A glutamate on one of the target's helices sits at the heart of this site, where the first heavy-chain loop of the starting antibody Fv surrounds it with hydrogen bonds. The target is a fungal (leotiomyceta) protein of the YjgF/Yer057p/UK114 family. All structures and outcomes here are computed, with the effect of each replacement inferred from a predicted interface rather than measured.

Target sequence: MESPALDNQSNIPIAQPLASYSTARAVPITSGVQLLYISGTTARQPDGRIPPFDTNCDGSLSAAFIQTGIILEKIESTIRQFSSGTYGLEALVDLTIFVLNLDRDYVEVNKAYNQVIAEAFHDKGCPLPARTCVQVSAMPPDERSLVEIKGLARLGQI

Starting Fv: VH: QVQLQQPGAELVKPGASVKLSCKASGYIYFNAKMNWVKQRPGQGLEWIGNVQWFEGDKNYNEKFKNKATLTVDTSSSTAYMQLSSLTSDDSAFYYCVRERWGEFGYWGQGTLVTVSA VL: EIVMTQAAPSVPVTPGESVSISCRSSKSLLDEQGQNALNWFLQRPGQSPQLLIYRASNRRSGVPDRFSGSGSETAFTLRTSRVEAEDVGVYYCMQVLEYPFTFGSGTKLELK

Co-folded model of the target and the binder:
């Protein structure tokens, strides 16, 4: 038996935090509604690899594009986990995007971001998330982390 | 808006091989799987197998394990299925389908493979 | 492998009627998160299948709200209220709990 039931969830693995913080923390605000605070997320895998580096991903694709997509997939997986699959990326309210080299990578970060968000919010009847996108001098664990995204989601309807 | 582009038809001779293409436009998620589905004209649907887009992991329906070979070329955003040792039983529509979370949401238009002497 | 059974090969309908299409699985489709791993598709004549319902009861964006899915574990129902001409085609259920993924044999919705 090589195909367990969990394979159908298509979960992307999420590396353990590098310090004393939660991957995400839910805060109840009213009956049936929670805010989900999502820690800054990079493309780092549990085994320390950082796609597309150290993986079999095609090296001709932009690394920032790939990392942005992976990060949003991880955030989606986190939202699904905290909502038992009820919500995905459409629950996002606010995002902060940190980029190592904004001049080089902003266009590709936006290309990936826009494609993922357009699909996720399509015909959902909710507004697009608020967003900040800025350059930073460094992100852990090293210069292979080109993008990091911190998020806030609302789980439930007011 | 992922769209999957497949050629409309392939006419091939018995015993030959054919390589069917499925070009994706739009973002292909790290965890996405490209699935292939067979449908003989006027008949039902059969799942052939899938390939994970970035890691290349493959899963085959045992019925097709020696018939189909699934690959992806991420640089061209194209998935491929090669069908070998073609017989008339292989005449069918073949669909590519991008799946995430078990949701088979995006289907190509299908390629009609006709195997005739 | 999981066998998916659609007992009715066809259902004749008059436009405006409500109709239900049944699907059974040989094994419970509940996954570890408590979700039913079942899709419903419509294949209109000459077209590829299109996803209507995922996880047994979730309507895909853009699918009219007259379509709904219900059921759990081994017995599932697709309903459409007030059938329109565009609803003619073959409806398939599909389990996505475990490999190999399998489809029901299809139920054709036909105008009387």
């Amino acid at each position: 038996m090589e195909s367990p039931a969990l394979d159908n969830q298509s979960n992307i693995p999420i590396a353990q935090p590098l310090a004393s913080y939660s991957t995400a923390r839910a805060v109840p605000i009213t009956s049936g509604v929670q805010l989900l605070y999502i820690s800054g997320t990079t493309a780092r895998q549990p085994d320390g690899r950082i796609p597309p580096f150290d993986t079999n991903c095609d090296g001709s694709l932009s690394a920032a594009f790939i990392q942005t997509g992976i990060i949003l997939e991880k955030i989606e997986s986190t939202i699904r986990q905290f909502s038992s699959g009820t919500y995905g990326l459409e629950a996002l309210v606010d995002l902060t995007i940190f980029v190592l080299n904004l001049d080089r990578d902003y266009v590709e970060v936006n290309k990936a971001y826009n494609q993922v968000i357009a699909e996720a919010f399509h015909d959902k009847g909710c507004p697009l998330p608020a967003r900040t996108c800025v350059q930073v001098s460094a992100m852990p664990p090293d210069e292979r982390s080109l993008v990091e995204i911190k998020g806030l989601a609302r789980l439930g309807q007011i | 808006q992922v769209q999957l582009q497949q050629p409309g038809a392939e006419l091939v001779k018995p015993g030959a091989s054919v390589k069917l293409s499925c070009k994706a436009s739009g973002y292909i998620y790290f965890n996405a799987k490209m699935n292939w589905v067979k449908q003989r004209p006027g008949q039902g649907l059969e799942w052939i197998g899938n390939v994970q887009w970035f890691e290349g992991d493959k899963n085959y329906n045992e019925k097709f394990k020696n018939k189909a070979t699934l690959t992806v070329d991420t640089s061209s955003s194209t998935a491929y299925m090669q069908l070998s040792s073609l017989t008339s039983d292989d005449s069918a529509f073949y669909y590519c389908v991008r799946e995430r979370w078990g949701e088979f949401g995006y289907w190509g238009q299908g390629t009609l493979v006709t195997v005739s002497a | 492998e999981i066998v998916m059974t659609q007992a009715a090969p066809s259902v004749p309908v008059t436009p405006g009627e409500s109709v239900s299409i049944s699907c059974r699985s040989s094994k419970s489709l509940l996954d570890e998160q408590g979700q039913n791993a079942l899709n419903w598709f419509l294949q209109r004549p000459g077209q590829s299948p299109q996803l209507l319902i995922y996880r047994a009861s979730n309507r895909r964006s853009g699918v009219p709200d007259r379509f709904s899915g219900s059921g759990s574990e081994t017995a599932f129902t697709l309903r459409t209220s007030r059938v329109e001409a565009e609803d003619v085609g073959v409806y398939y259920c599909m389990q996505v709990l475990e490999y190999p993924f399998t489809f029901g044999s299809g139920t054709k919705l036909e105008l009387k």

That glutamate is Glu73. Numbering runs sequentially along each chain, and residues without a heavy-chain or light-chain label belong to the target. Each trial is compared with the parent sequence, the best design up to that point.

## Trial 1: heavy-chain 27 and 103

Heavy-chain Y27D with heavy-chain E103P is predicted to bind far more weakly, and no reliable binding arrangement emerges. In the parent, the tyrosine lies against Phe65, Gly69, Gln115 and Val116 and hydrogen-bonds to Glu73. Aspartate probably suits this spot poorly, lacking the ring and bringing negative charge near Glu73. The proline also removes a salt bridge to Arg80.

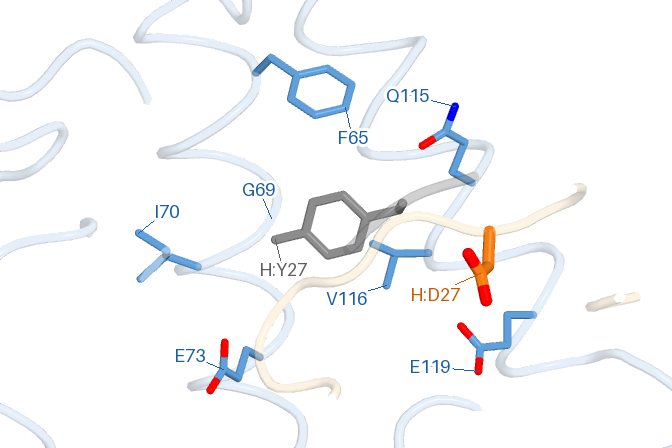
Heavy-chain Y27D near Phe65, Glu73 and Val116, with the old side chain gray, the new one orange and target residues blue. The close-ups each come from a single predicted structure, whose polar contacts are dashed; some don't hold up in repeat predictions, and the text doesn't count them.

## Trial 2: heavy-chain 27 and light-chain 99

With heavy-chain Y27S and light-chain Y99K, the modelled interaction gets weaker. Serine touches only Gln115, while the lysine gives up its predecessor's contacts with Ser3 and Asp7. The Fv shifts, and the backbones of heavy-chain Phe30 and Asn31 lose their hydrogen bonds to Glu73. Either lost ring could be responsible.

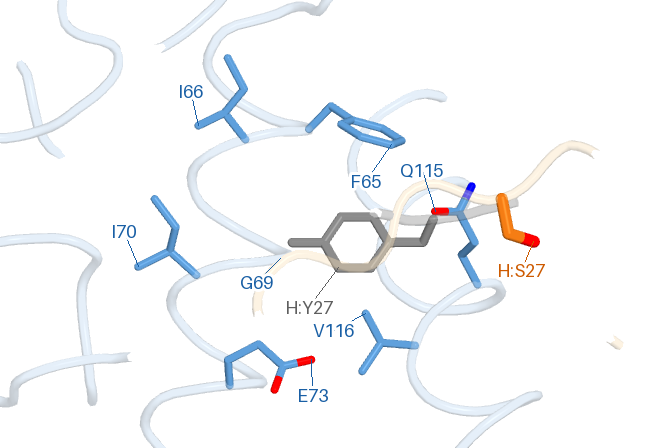
Heavy-chain Y27S with Phe65, Gly69, Glu73 and Gln115.

## Trial 3: heavy-chain 29 and 54

Heavy-chain Y29E and F54K make the modelled interaction much weaker, leaving the Fv without a dependable placement. Heavy-chain Tyr29 normally rests against Glu73, Val116 and Glu119, hydrogen-bonding to the last, so a glutamate here would likely be repelled. The lysine replaces a ring that touches Cys57.

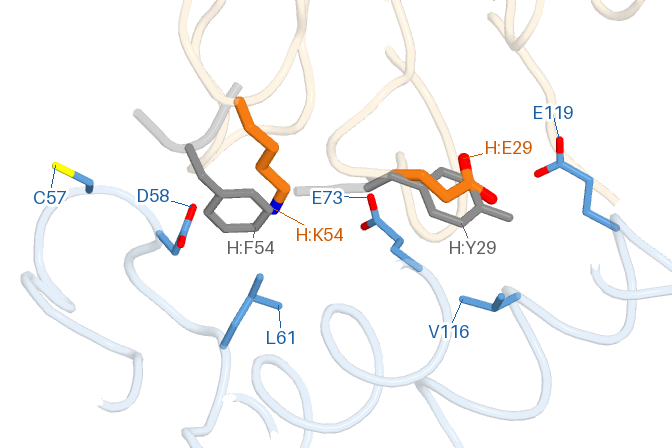
Heavy-chain Y29E and F54K with Cys57, Glu73, Val116 and Glu119.

## Trial 4: heavy-chain 101 and light-chain 31

The variant carrying heavy-chain W101S and light-chain D31E is predicted to bind far more weakly. Its position on the target is uncertain. Serine cannot cover the surface that tryptophan spans across Asn11, Glu76, Ser77 and Arg80. This seems the likelier cause, since the light-chain replacement is conservative and affects a residue that only grazes Gln9.

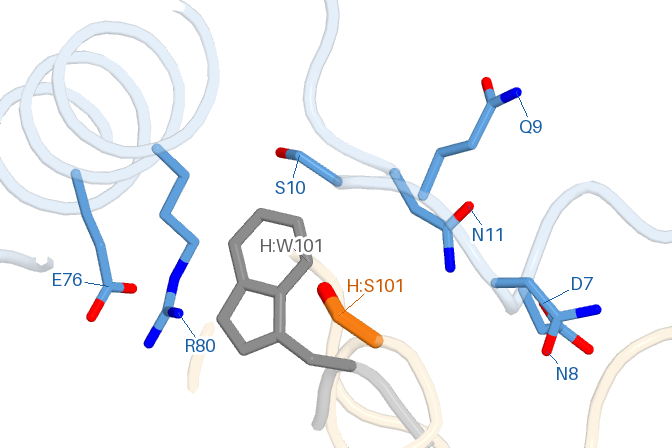
Heavy-chain W101S with Asn11, Glu76 and Arg80.

## Trial 5: heavy-chain 56 and 100

Heavy-chain G56L plus R100N brings a large drop in predicted binding, and the model finds no convincing complex. Neutral asparagine cannot reproduce the arginine's salt bridge to Glu76. The glycine only brushes Asn56, although leucine might strain the loop it occupies.

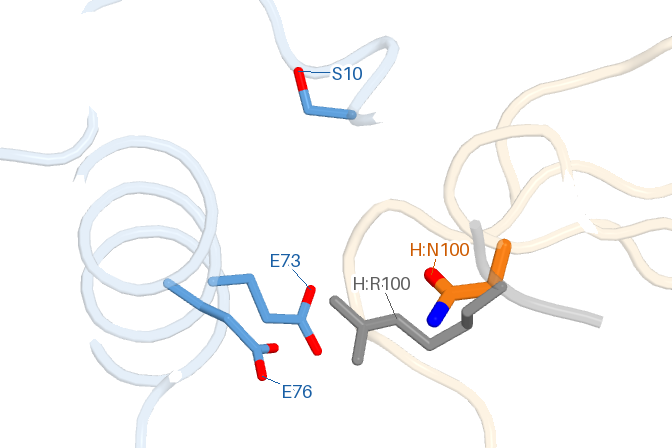
Heavy-chain R100N with Ser10, Glu73 and Glu76.

## Trial 6: heavy-chain 27 and light-chain 55

After heavy-chain Y27M and light-chain R55D, the modelled interaction is far weaker, with no trustworthy orientation. Methionine is hydrophobic but has neither the tyrosine's flat ring nor its hydroxyl for Glu73. The aspartate should relieve repulsion between light-chain Arg55 and Arg80, but any such benefit fails to rescue the pair.

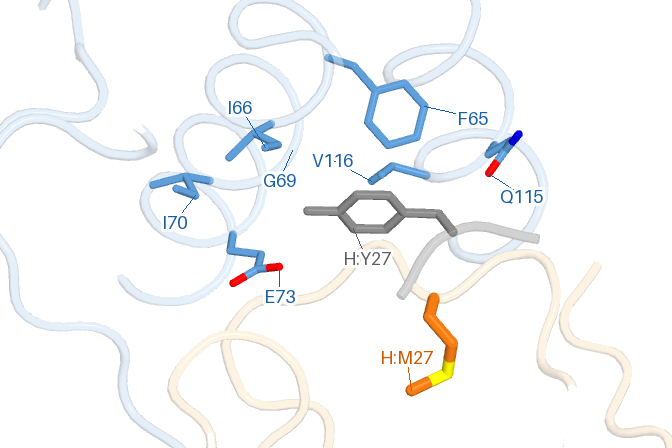
Heavy-chain Y27M, overlaid on the earlier design's pose, with Phe65, Ile70, Glu73 and Val116.

## Trial 7: heavy-chain 105 and light-chain 35

Heavy-chain G105K together with light-chain Q35H is predicted to bind more tightly. Where glycine makes no lasting contact, lysine reaches Asp123 and forms a salt bridge. The histidine trades a hydrogen bond to the Ser84 backbone for a light touch on Ser84 and Gly85. The Fv also moves, and light-chain Tyr54 gains a hydrogen bond to Lys124. The new charge pair is a plausible source of the gain, though it is not tested alone. Both replacements enter the parent sequence.

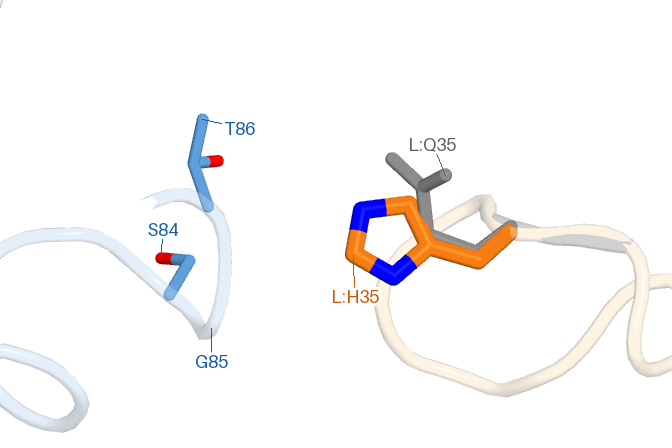
Light-chain Q35H with Ser84, Gly85 and Thr86, the old binder overlaid on the new pose.

## Trial 8: heavy-chain 98 and 102

The modelled interaction weakens with heavy-chain R98N and G102V. Asparagine loses the salt bridge to Glu119, and valine merely exchanges a faint contact with Leu6 for one with Asn8. As the Fv shifts, heavy-chain Tyr106 hydrogen-bonds to Glu119, apparently too little to make up for the missing charge and for lost packing at Ile70, Asn11 and Ala5.

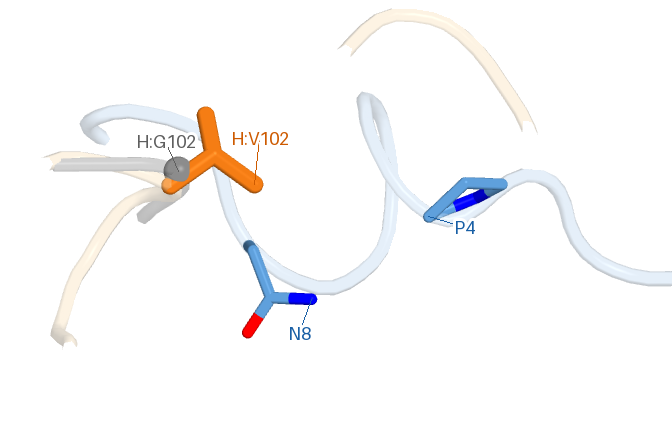
Heavy-chain G102V with Pro4 and Asn8, the old binder overlaid on the new pose.

## Trial 9: heavy-chain 27 and 29

Heavy-chain Y27F combined with Y29N is predicted to bind much more weakly. Phenylalanine still meets Phe65 but cannot hydrogen-bond to Glu73 through its side chain. Asparagine touches Glu73 but no longer reaches Glu119, and the Fv settles differently. The result suggests that these glutamates favor hydroxyls held out on long, rigid side chains, without showing which tyrosine matters more.

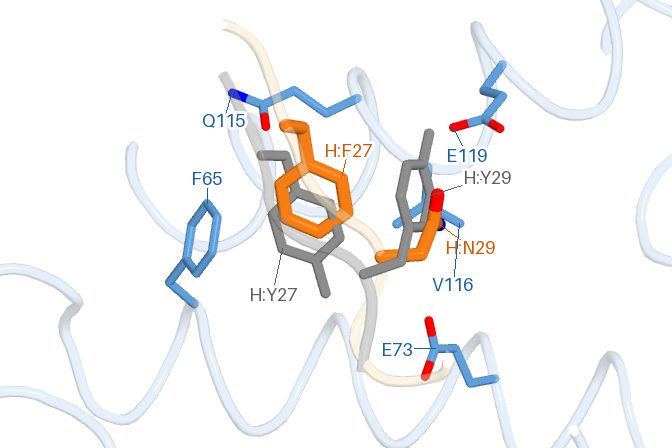
Heavy-chain Y27F and Y29N with Phe65, Glu73 and Glu119, the old binder overlaid on the new pose.

## Trial 10: heavy-chain 57 and light-chain 58

With heavy-chain D57K and light-chain N58E, the modelled interaction gets stronger. The glutamate forms a salt bridge with Lys124 from a position that previously has no stable contact. The lysine stays clear of the target, whereas the old aspartate skims Ser10. The salt bridge is the more evident explanation, although a longer-range effect of the charge reversal is possible. Both replacements are carried forward in the parent sequence.

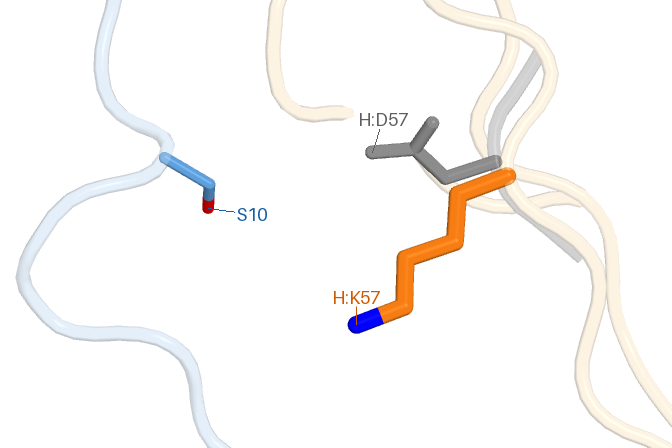
Heavy-chain D57K with Ser10.

## Trial 11: heavy-chain 30 and light-chain 33

Heavy-chain F30L and light-chain Q33N yield a design predicted to bind more weakly. The phenylalanine lies along Asn11, Ile12 and Pro13. Leucine keeps Ile12 and the backbone hydrogen bond to Glu73, but leans toward Ile70 and leaves Asn11 and Pro13. The asparagine retains contact with Ser84 and adds a hydrogen bond to Asn8. Reduced packing, including light-chain contacts lost at Ala5, may outweigh that addition.

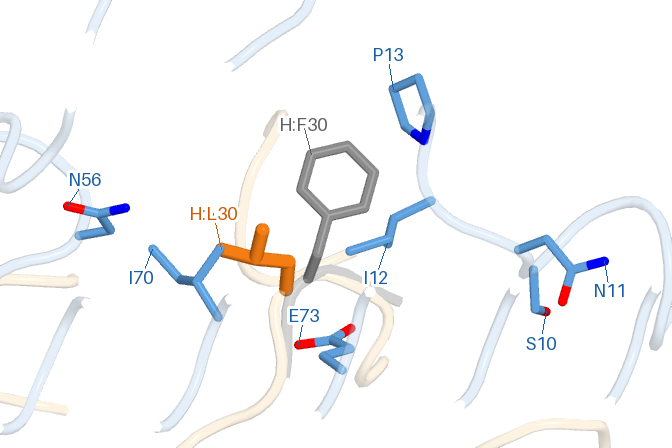
Heavy-chain F30L with Asn11, Ile12, Pro13, Ile70 and Glu73.

## Trial 12: heavy-chain 30 and 52

Pairing heavy-chain F30L with Q52W weakens the modelled interaction. Leucine again gives up Asn11 and Pro13, while tryptophan presses against Ser10, which glutamine hardly reaches. Elsewhere, heavy-chain Tyr27 loses its hydrogen bond to Glu73 and light-chain Glu58 its salt bridge to Lys124, losses that the added packing seems unable to offset.

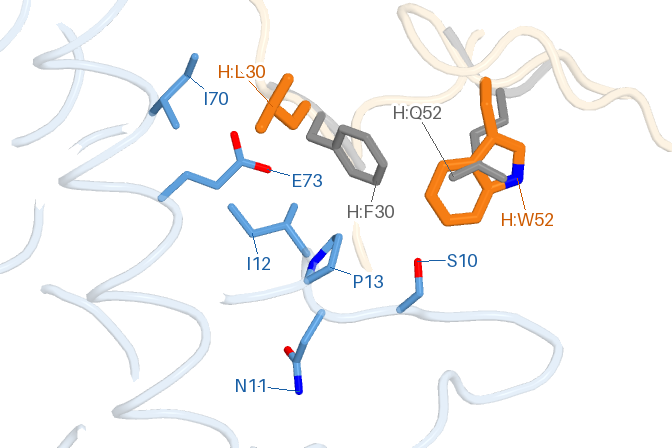
Heavy-chain F30L and Q52W with Ser10, Asn11, Ile12, Pro13 and Glu73.

## Trial 13: heavy-chain 54 and light-chain 96

Heavy-chain F54S with light-chain V96A leaves predicted binding about the same, so the parent sequence stays. Serine abandons the ring's contact with Asn56. Alanine, like valine, only grazes the target's N-terminal segment, where light-chain Tyr99 and Phe101 slide from Ala5 to Pro4. These peripheral contacts appear to be adjustable.

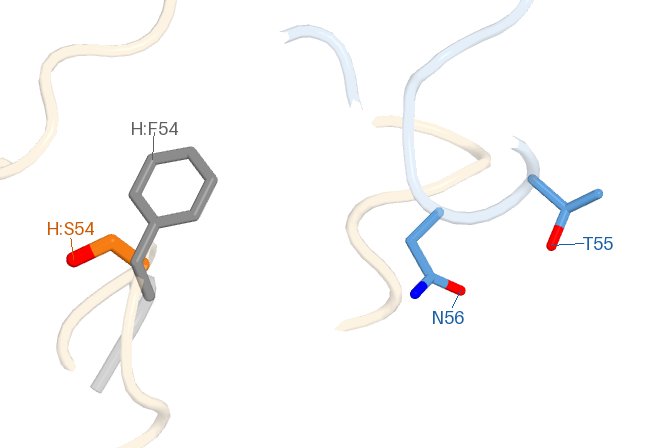
Heavy-chain F54S with Thr55 and Asn56.

## Trial 14: heavy-chain 30 and 55

The design with heavy-chain F30L and E55N is predicted to bind more weakly. Leucine contacts Ile70 and Glu73 but leaves the whole stretch from Asn11 to Pro13. Neither glutamate nor asparagine at heavy-chain position 55 engages the target consistently, which points to the missing phenylalanine ring, as do the earlier leucine variants.

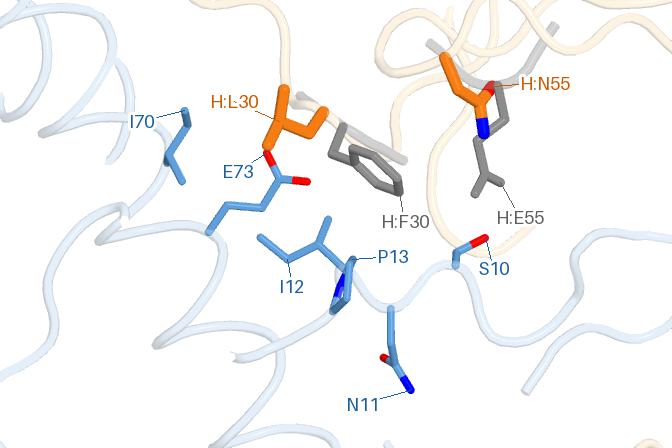
Heavy-chain F30L and E55N with Asn11, Ile12, Pro13, Ile70 and Glu73.

## Trial 15: heavy-chain 30 and 100

Under heavy-chain F30S and R100K, the modelled interaction becomes far weaker. Serine loses the ring's packing and only brushes Glu73. Lysine preserves the salt bridge to Glu76 and also pairs with Glu73, but the Fv shifts and heavy-chain Tyr29 and Arg98 lose contacts with Glu119. Keeping the charge apparently cannot compensate for the lost ring, though lysine may carry a cost of its own.

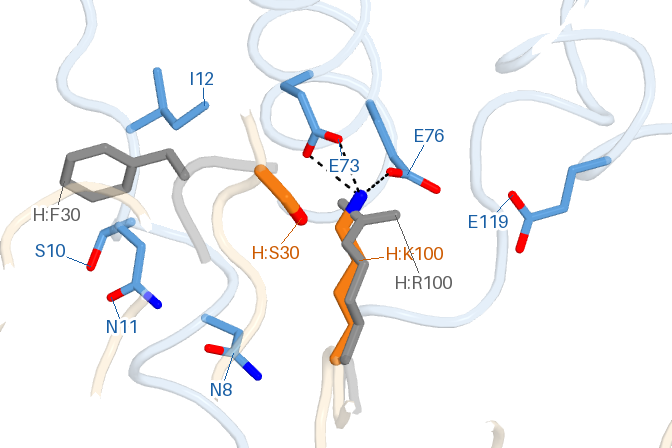
Heavy-chain F30S and R100K with Asn11, Ile12, Glu73, Glu76 and Glu119.

## Trial 16: heavy-chain 52 and light-chain 33

Heavy-chain Q52W alongside light-chain Q33N is predicted to bind more weakly. Tryptophan again makes fuller contact with Ser10, and the shorter asparagine loosens its hold on Ser84. These small differences do not clearly explain the decline, although both variants with this tryptophan fall behind the parent.

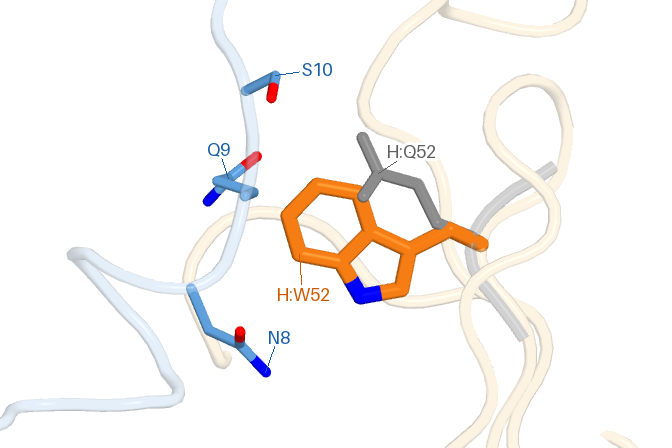
Heavy-chain Q52W with Asn8, Gln9 and Ser10.

## Trial 17: heavy-chain 54 and light-chain 33

With heavy-chain F54S and light-chain Q33N, the modelled interaction is essentially unchanged, and the parent sequence is retained. Serine again leaves Asn56, while asparagine hydrogen-bonds to the Ser84 backbone. Its apparent tolerance here suggests that the declines in trials 11 and 16 owe more to the heavy-chain replacements.

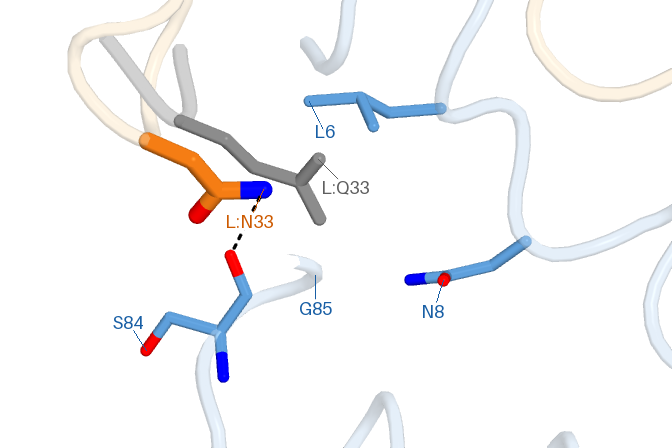
Light-chain Q33N with Asn8, Ser84 and Gly85.

## The resulting design

The best design comes from trial 10 and carries heavy-chain D57K and G105K with light-chain Q35H and N58E. Its interface is modelled with confidence, and it is predicted to bind far more tightly than the starting Fv.

Final Fv: VH: QVQLQQPGAELVKPGASVKLSCKASGYIYFNAKMNWVKQRPGQGLEWIGNVQWFEGKKNYNEKFKNKATLTVDTSSSTAYMQLSSLTSDDSAFYYCVRERWGEFKYWGQGTLVTVSA VL: EIVMTQAAPSVPVTPGESVSISCRSSKSLLDEQGHNALNWFLQRPGQSPQLLIYRASERRSGVPDRFSGSGSETAFTLRTSRVEAEDVGVYYCMQVLEYPFTFGSGTKLELK

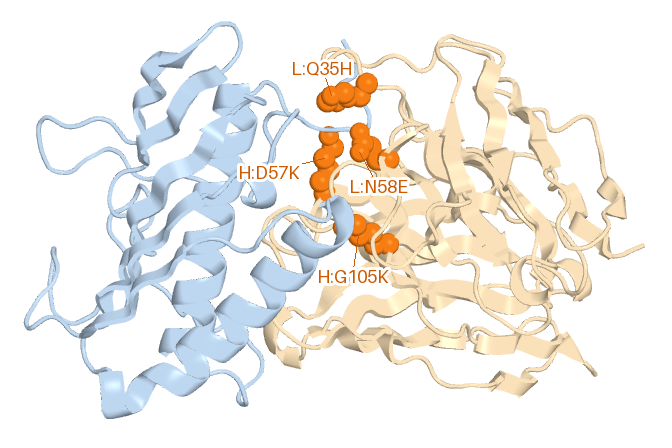
The whole final complex, with the target pale blue, the binder pale orange and side chains that differ from the start shown as orange spheres.

The predictions favor an aromatic core around Glu73. Heavy-chain Tyr27 covers Phe65, Gly69 and Ile70 while hydrogen-bonding to Glu73, heavy-chain Tyr29 hydrogen-bonds to Glu119, heavy-chain Phe30 lies along Asn11 to Pro13, and heavy-chain Trp101 spans Glu76 and Arg80. Around this core they favor complementary charges: heavy-chain Arg98 for Glu119, heavy-chain Arg100 for Glu76, heavy-chain Lys105 for Asp123 and light-chain Glu58 for Lys124. Because the replacements come in pairs, these individual roles remain inferences.

Heavy-chain position 54 and light-chain positions 33 and 96 appear to tolerate smaller side chains. The predictions disfavor shrinking the core aromatics, stripping the tyrosine hydroxyls, placing acidic residues beside Glu73 or Glu119, neutralizing the arginines that face Glu76 and Glu119, and adding a bulky ring against Ser10.